Nanobody variants against a low-complexity protein from Methanosarcina

The target is a low-complexity protein from Methanosarcina, and the sequence shown may be one domain of it.

Target sequence: MDKEKGCGMFTIKESNLNEGYFEGTNLKGLNLPGAELMEVNLEGTNLKGANLKGANLKGANLEGANLERADLSWAILRGANLEATNLIKANLKKANLKKADLFMANLEGANLKETHFLSFNQFSKVKTLYDAKLDEEFLTLLKGKYPCLFRSLEQQFLEHQNNLLL

Starting nanobody, numbered sequentially along the chain: QVQLQESGGGLVQPGGSLRLSCAASGRISRRDLTSWFRQAPGKEREFVAVAIWSGGKTFYADSVQGRFTVSRDDAKNTVYLQMNSLKPEDTAVYYCAILRFERGSKAYAYWGQGTQVTVSS

A model of the two together, with the target as the first chain:
Amino acid sequence: MDKEKGCGMFTIKESNLNEGYFEGTNLKGLNLPGAELMEVNLEGTNLKGANLKGANLKGANLEGANLERADLSWAILRGANLEATNLIKANLKKANLKKADLFMANLEGANLKETHFLSFNQFSKVKTLYDAKLDEEFLTLLKGKYPCLFRSLEQQFLEHQNNLLL
Amino acid sequence: QVQLQESGGGLVQPGGSLRLSCAASGRISRRDLTSWFRQAPGKEREFVAVAIWSGGKTFYADSVQGRFTVSRDDAKNTVYLQMNSLKPEDTAVYYCAILRFERGSKAYAYWGQGTQVTVSS
């Protein structure tokens, strides 16, 4: 894995974790609101479109899981491992993300309104926040501190190429 | 390990009913979830129903809500899917699954081989 993280990252990890699944872990569309999943290992699980509204995922391992378009509103994700998780267009409204590990998480288009987190540093090493929905004050602070995370990955790549030419 | 065998599929007219059975062998816990998925030709496998036996809750896909019912017979180690008011859109291979979510363990699903349901006019 490329250890050069945050704004200006070039390397796209060619991994099938978000598109691939182990046969026994493909749970696309699973409707399981309020599920008790504290500290469960869901690494690499395909949960695309799942309903996990209000689920207790405290300390769960979701590394590399596919949660694209999943409903995680009100979910308890405190201390969860969300490294490299696909959260494209996921609903995280009012979710508790305190102490969650978001390293390389893809939050493109995610609904992050009213989420709970300890500090903006939790978002410093996500893959992208392009089109993510955030409360106005947090959006302003995050764009001020990590502006490249709000540009598309293509735009970030082009900006790096321009810097190399300067 | 858990092995699952579906039965009860077949050909039925629109508006008809079928009851699918899923016989399980091996160790099944009351904390395991039972679920049904289906796959129509040329489409991705989709969720149908899940039963959360602790607490007695069941959940369904919107497309089958009110028509399908999941039940379980613990004595026979068997899960059922009652399908009423069947439509041509319900034509698919139906798979039962045991979903295991244990604290500290890798989540896993045990799948059956599937049973064909055909609803034809």

All structures and changes in binding described here are predicted, not measured.

1. The first variant makes three edits in the binder's CDR3 loop: L99→Q, F101→P and R103→D. In the starting design, L99 rests against target L27 and L30, F101 sits among target L27, L37, V40 and L42, and R103 lies along target E39 and forms a salt bridge with it. The binder's predicted grip is greatly loosened, and the starting design remains the running best. The variant has no reliable modelled pose, but each edit is a plausible cause. Glutamine brings a polar group to a nonpolar patch, proline removes the aromatic ring and constrains the backbone, and aspartate faces E39 with a like charge.

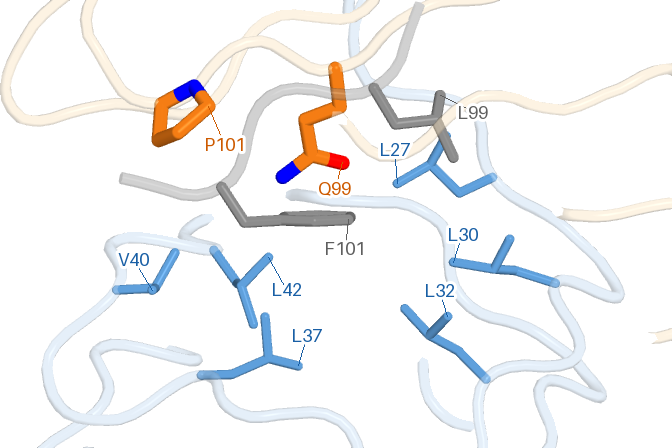
L99→Q and F101→P overlaid on the earlier design's pose, with old side chains in gray, new ones in orange and target L27, L30, L37, V40 and L42 in blue. Throughout, dashed lines are the polar contacts of just the one model drawn; a bond that most other predictions lack is treated as absent in the text.

2. This variant combines F59→L, F101→Q and S105→R. F59, in CDR2, lies against target N31 and P33, F101 occupies the nonpolar patch, and S105 makes a backbone-to-backbone hydrogen bond with target N41. Judged against the running best, the edits confer sharply diminished predicted binding and are dropped. The complex cannot be modelled with confidence. Glutamine is probably a poor partner for the leucines and valine around position 101, although the other edits may also contribute.

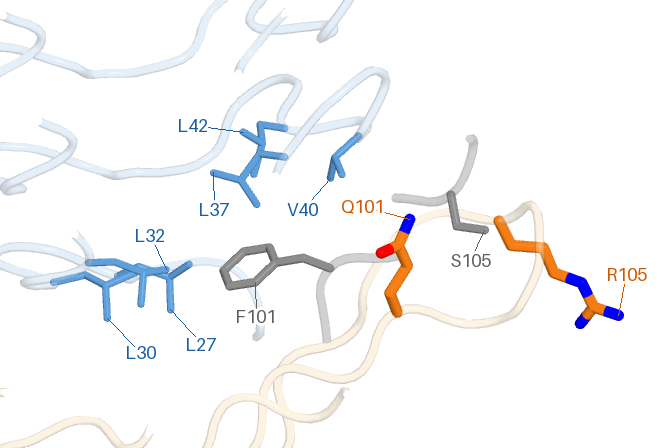
F101→Q and S105→R overlaid on the earlier pose, with target L27, L37, V40 and L42.

3. The edits are F59→M and A107→S. The ring of F59 meets target N31 and P33, while A107 in CDR3 pairs its backbone with that of target N41. The prediction is a worse binder, and neither edit is kept. No dependable pose emerges. Aromatic rings stack well on proline, so flexible methionine may be a weaker partner for P33. Serine can make the same backbone bond as alanine, but a cost from its added hydroxyl cannot be excluded.

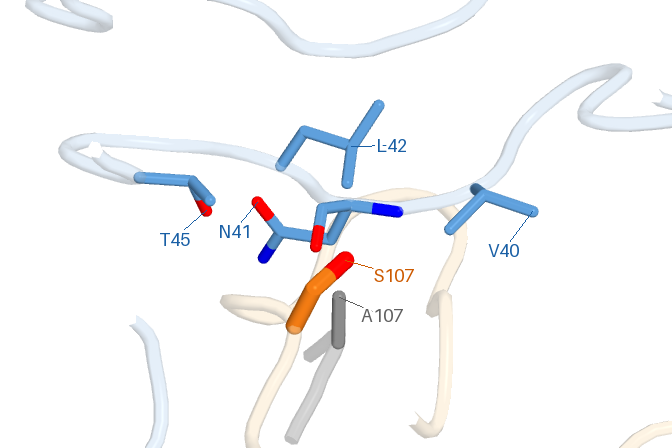
A107→S overlaid on the earlier pose, with target V40, N41, L42 and T45.

4. Three positive side chains are introduced by I52→R, L99→K and F101→K. I52 in CDR2 contacts target L32, and L99 and F101 together cover target L27, L30, L37, V40 and L42. The edits seem to hurt predicted binding severely and are discarded. The binder's placement becomes uncertain. The likely reason is that burying a charge strips it of water, and these nonpolar target side chains offer no compensating partner.

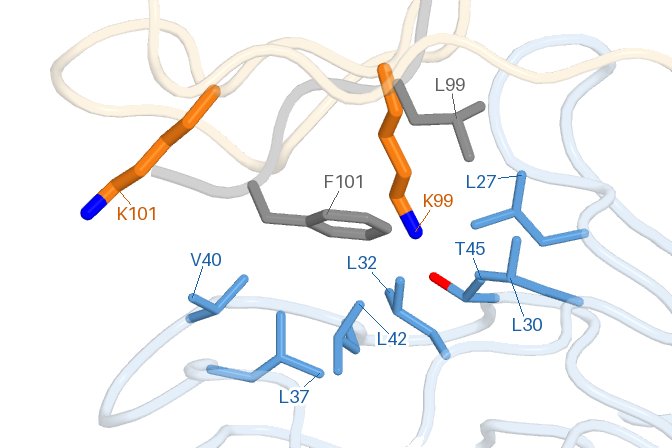
F101→K and L99→K overlaid on the earlier pose, with target L27, L30, L37, V40 and L42.

5. The binder's CDR3 is altered by E102→F, G104→K and K106→L. E102 only grazes target V40, and G104 forms a hydrogen bond between its backbone and that of target E39. K106 lies against target N41 and hydrogen-bonds to the backbone of target E43. The modelled grip is much weakened, so the running best stands. With no trustworthy pose, the cause is open. Glycine allows backbone angles that lysine disfavors, leucine cannot make a side-chain hydrogen bond, and the added bulk at 102 may disturb the loop.

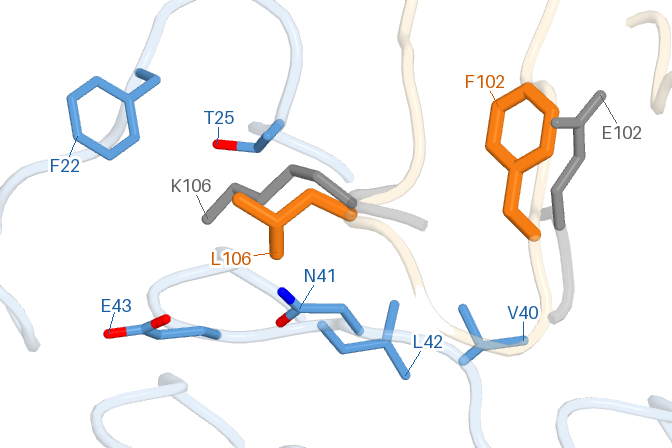
K106→L and E102→F overlaid on the earlier pose, with target V40, N41 and E43.

6. This variant carries F59→A, L99→F and G104→R. The original residues contact target N31 and P33, target L27 and L30, and the backbone of target E39, respectively. Relative to the running best, the edits confer greatly reduced predicted binding and are not adopted. The model settles on no convincing arrangement. Alanine is presumably too short to cover P33, phenylalanine may crowd the space beside L27 and L30, and arginine may strain the loop at the glycine position.

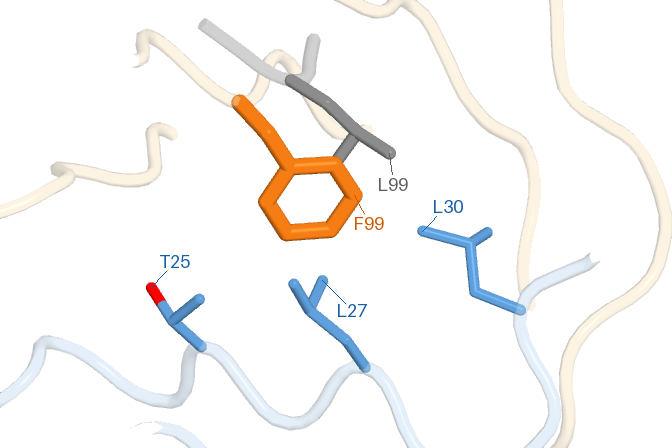
L99→F with target T25, L27 and L30.

7. Both F59→Y and F101→I are fairly conservative edits. F59 contacts target N31 and P33, and F101 reaches target L27, L37, V40 and L42. The computed result is a worse binder, which is set aside. The pose is again unreliable. Isoleucine is nonpolar but shorter than phenylalanine and may fail to span the patch. Tyrosine keeps the ring at 59, though its hydroxyl may not be accommodated.

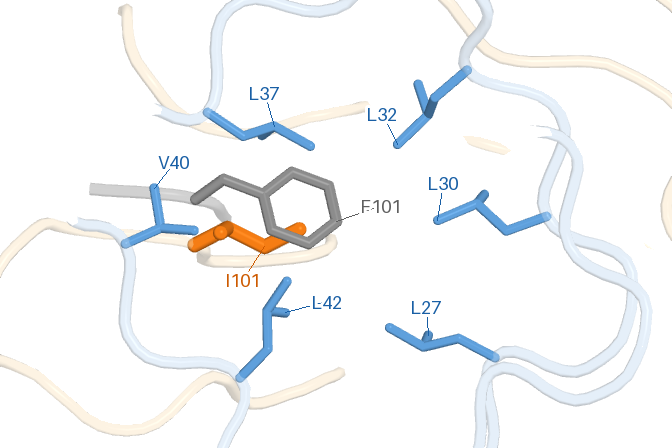
F101→I with target L27, L37, V40 and L42.

8. The edits L99→I and E102→S both fall in CDR3. L99 rests on target L27 and L30, and E102 has only marginal contact with target V40. The pair seems to help predicted binding, and the variant becomes the running best. I99 keeps both leucine contacts, while S102 gains a backbone-to-backbone hydrogen bond with target N41. Binder G104 trades its bond to target E39 for one to N41, and K106 comes to lie against target E43. The bond from binder S105 to N41 is lost, as is the contact of framework F37 with target L27. A better seating of the loop around N41 may explain the gain, as may the removal of a negative charge near the acidic E39 and E43. Neither edit can be credited alone.

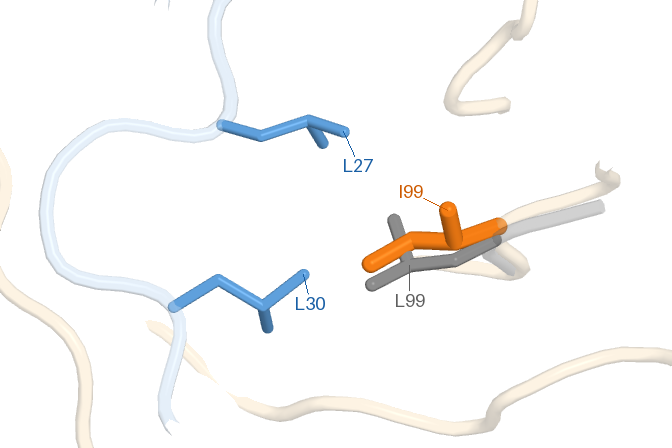
L99→I with target L27 and L30.

9. The binder is altered by R103→H alone, which replaces the arginine that lies along target E39 and pairs with its charge. Its predicted grip stays about as it was, and R103 is retained. H103 loses the salt bridge but contacts both E39 and target V40. The added contact may offset the loss, or the salt bridge may contribute little, as is common for ion pairs exposed to water.

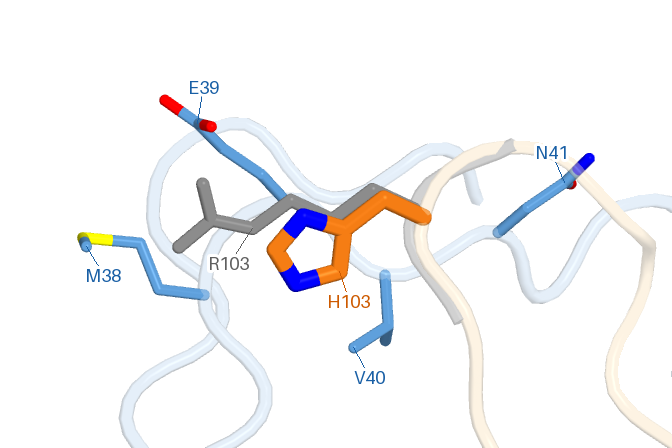
R103→H with target M38, E39, V40 and N41.

10. The single edit Y108→Q changes a CDR3 residue that just brushes target T25. Judged against the running best, it confers improved predicted binding and is carried forward. Q108 touches T25 just as lightly, and binder I99 loses its contact with target L30. The contacts do not explain the improvement, although the edit is isolated and shows that the prediction needs no aromatic ring here.

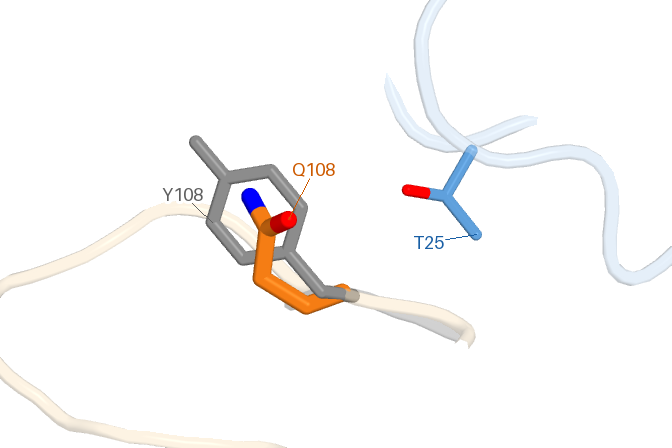
Y108→Q with target T25.

11. This variant pairs L33→G in CDR1 with F101→V. L33 contacts target L32, which F101 also reaches in the running best, along with target L27, L37, V40 and L42. The prediction is a far worse binder, and both edits are rejected. No pose can be assigned with confidence. Glycine removes one side chain and valine shortens the other, probably leaving L32 and its nonpolar neighbors poorly covered.

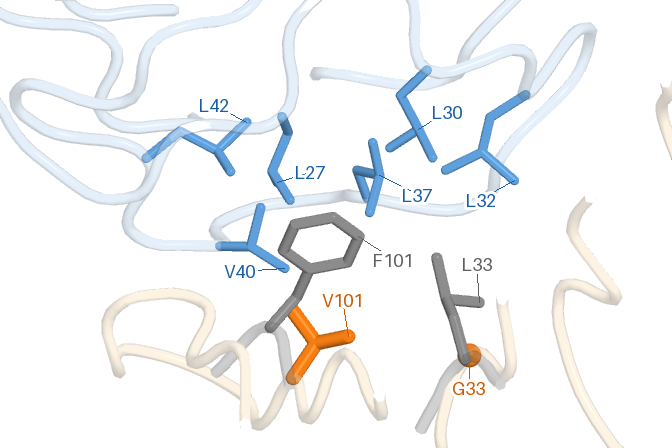
F101→V and L33→G overlaid on the earlier pose, with target L27, L32, L37, V40 and L42.

12. The edits are R31→N and T34→S in CDR1 and K106→P in CDR3. Neither CDR1 residue has a persistent contact with the target, whereas K106 lies against target E43. Together they appear to help predicted binding, and the variant becomes the running best. N31 and S34 of the binder still make no lasting contact, but P106 now rests on target F22 and N41. Proline suits an aromatic neighbor and may also stiffen the loop in its bound shape. It is the most direct explanation, though the CDR1 edits could act indirectly.

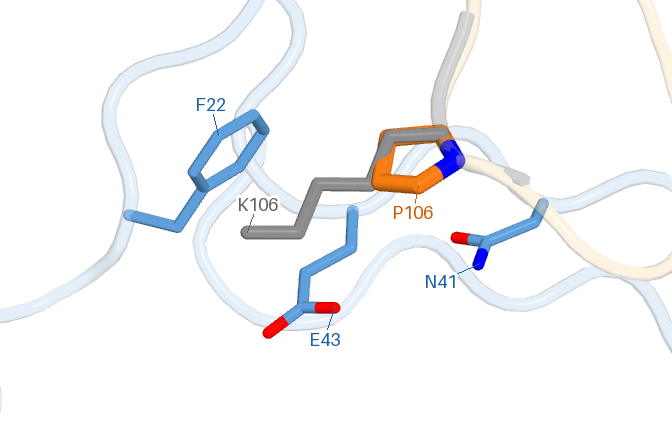
K106→P with target F22, N41 and E43.

13. The binder is altered by F101→L and G104→T. F101 spans the nonpolar patch from target L27 and L32 to L37, V40 and L42, and G104 makes a backbone hydrogen bond with target N41. The modelled grip is loosened, and the edits are not kept. T104 preserves the hydrogen bond, but L101 only skims L37 and L42. Lost nonpolar contact at 101 is therefore the likelier cause.

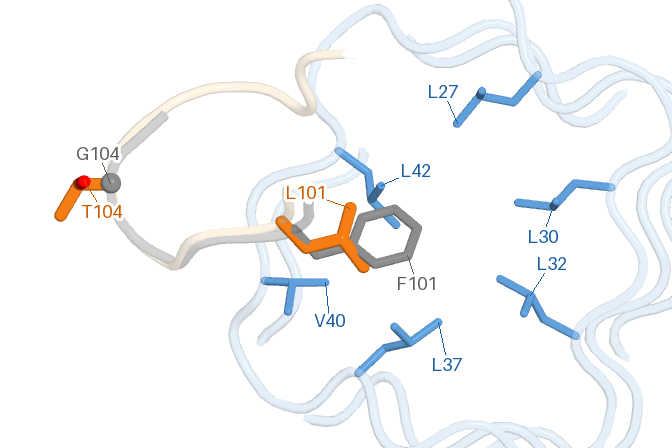
F101→L and G104→T with target L27, L32, L37, V40 and L42.

14. This variant combines F101→L with S29→F and S105→A. S29 in CDR1 has no consistent target contact, S105 lightly touches target N41, and F101 fills the same patch as before. Compared with the running best, the edits confer diminished predicted binding and are dropped. F29 finds no stable partner, A105 still grazes N41, and L101 again keeps only faint contact with target L37 and L42. The same loss alongside different edits strengthens the inference that leucine cannot replace the ring.

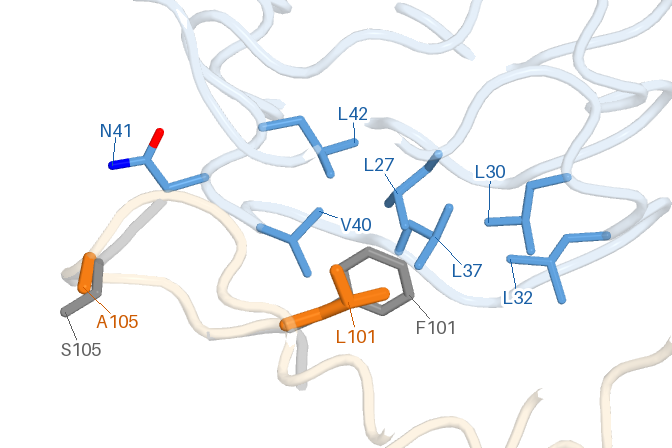
F101→L and S105→A with target L27, L37, V40, N41 and L42.

15. The single edit G55→Q adds a side chain at a CDR2 position with no sustained target contact. The prediction is essentially no change in binding, so G55 stays. Q55 lies against target E36 and hydrogen-bonds to its backbone. Binder V50 and I99 gain contact with target L30, while P106 loses target F22. These changes may cancel, and a new hydrogen bond at the edge may merely replace one to water.

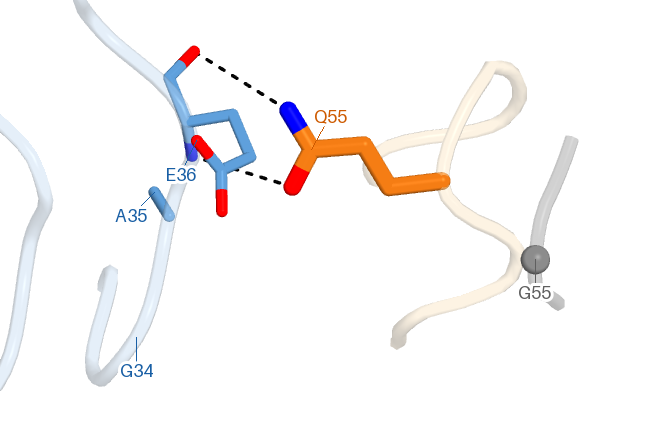
G55→Q with target G34, A35 and E36.

The best design overall is variant 12, which carries R31→N, T34→S, L99→I, E102→S, K106→P and Y108→Q. It has a confidently modelled interface and is predicted to bind far better than the starting design.

Final sequence: QVQLQESGGGLVQPGGSLRLSCAASGRISRNDLSSWFRQAPGKEREFVAVAIWSGGKTFYADSVQGRFTVSRDDAKNTVYLQMNSLKPEDTAVYYCAIIRFSRGSPAQAYWGQGTQVTVSS

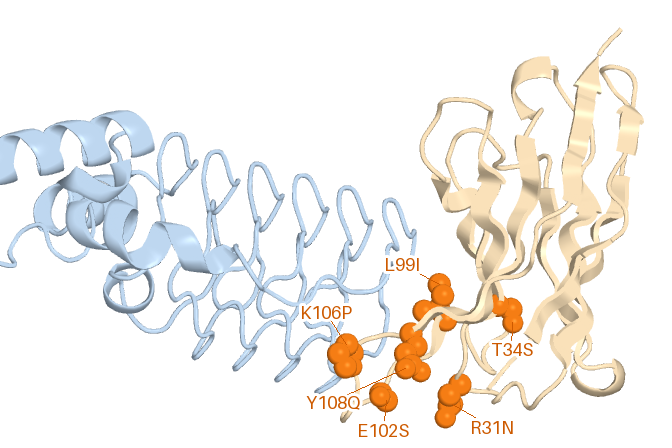
The whole final complex, with the target in pale blue, the binder in pale orange and side chains that differ from the start as orange spheres.

The predictions favor a binder that covers the nonpolar residues in this target's loops. The central position appears to be binder 101, where phenylalanine spans target L27, L32, L37, V40 and L42. Every variant replacing it fares worse, although none changes it alone. The same holds for F59, against target N31 and P33. Medium-sized aliphatic side chains suit the flanks, with I99 on target L27 and with L33 and I52 on target L32. Framework contacts, untested here, complete the surface: F47 on target G29, L30 and N31, the backbone bond of Y60 to N31, and the salt bridge of E44 with target K28.

The predictions also favor a CDR3 that holds target N41 through backbone hydrogen bonds from S102, G104 and A107, with proline at 106 against target F22. Position 103 accepts arginine or histidine beside target E39, and glutamine is preferred to tyrosine at 108. The changes to avoid are charged or polar side chains on the nonpolar patch, smaller residues at 101 and, more tentatively, replacement of F59 or G104. Extra contacts at the edge, such as those from position 55, need not improve predicted binding.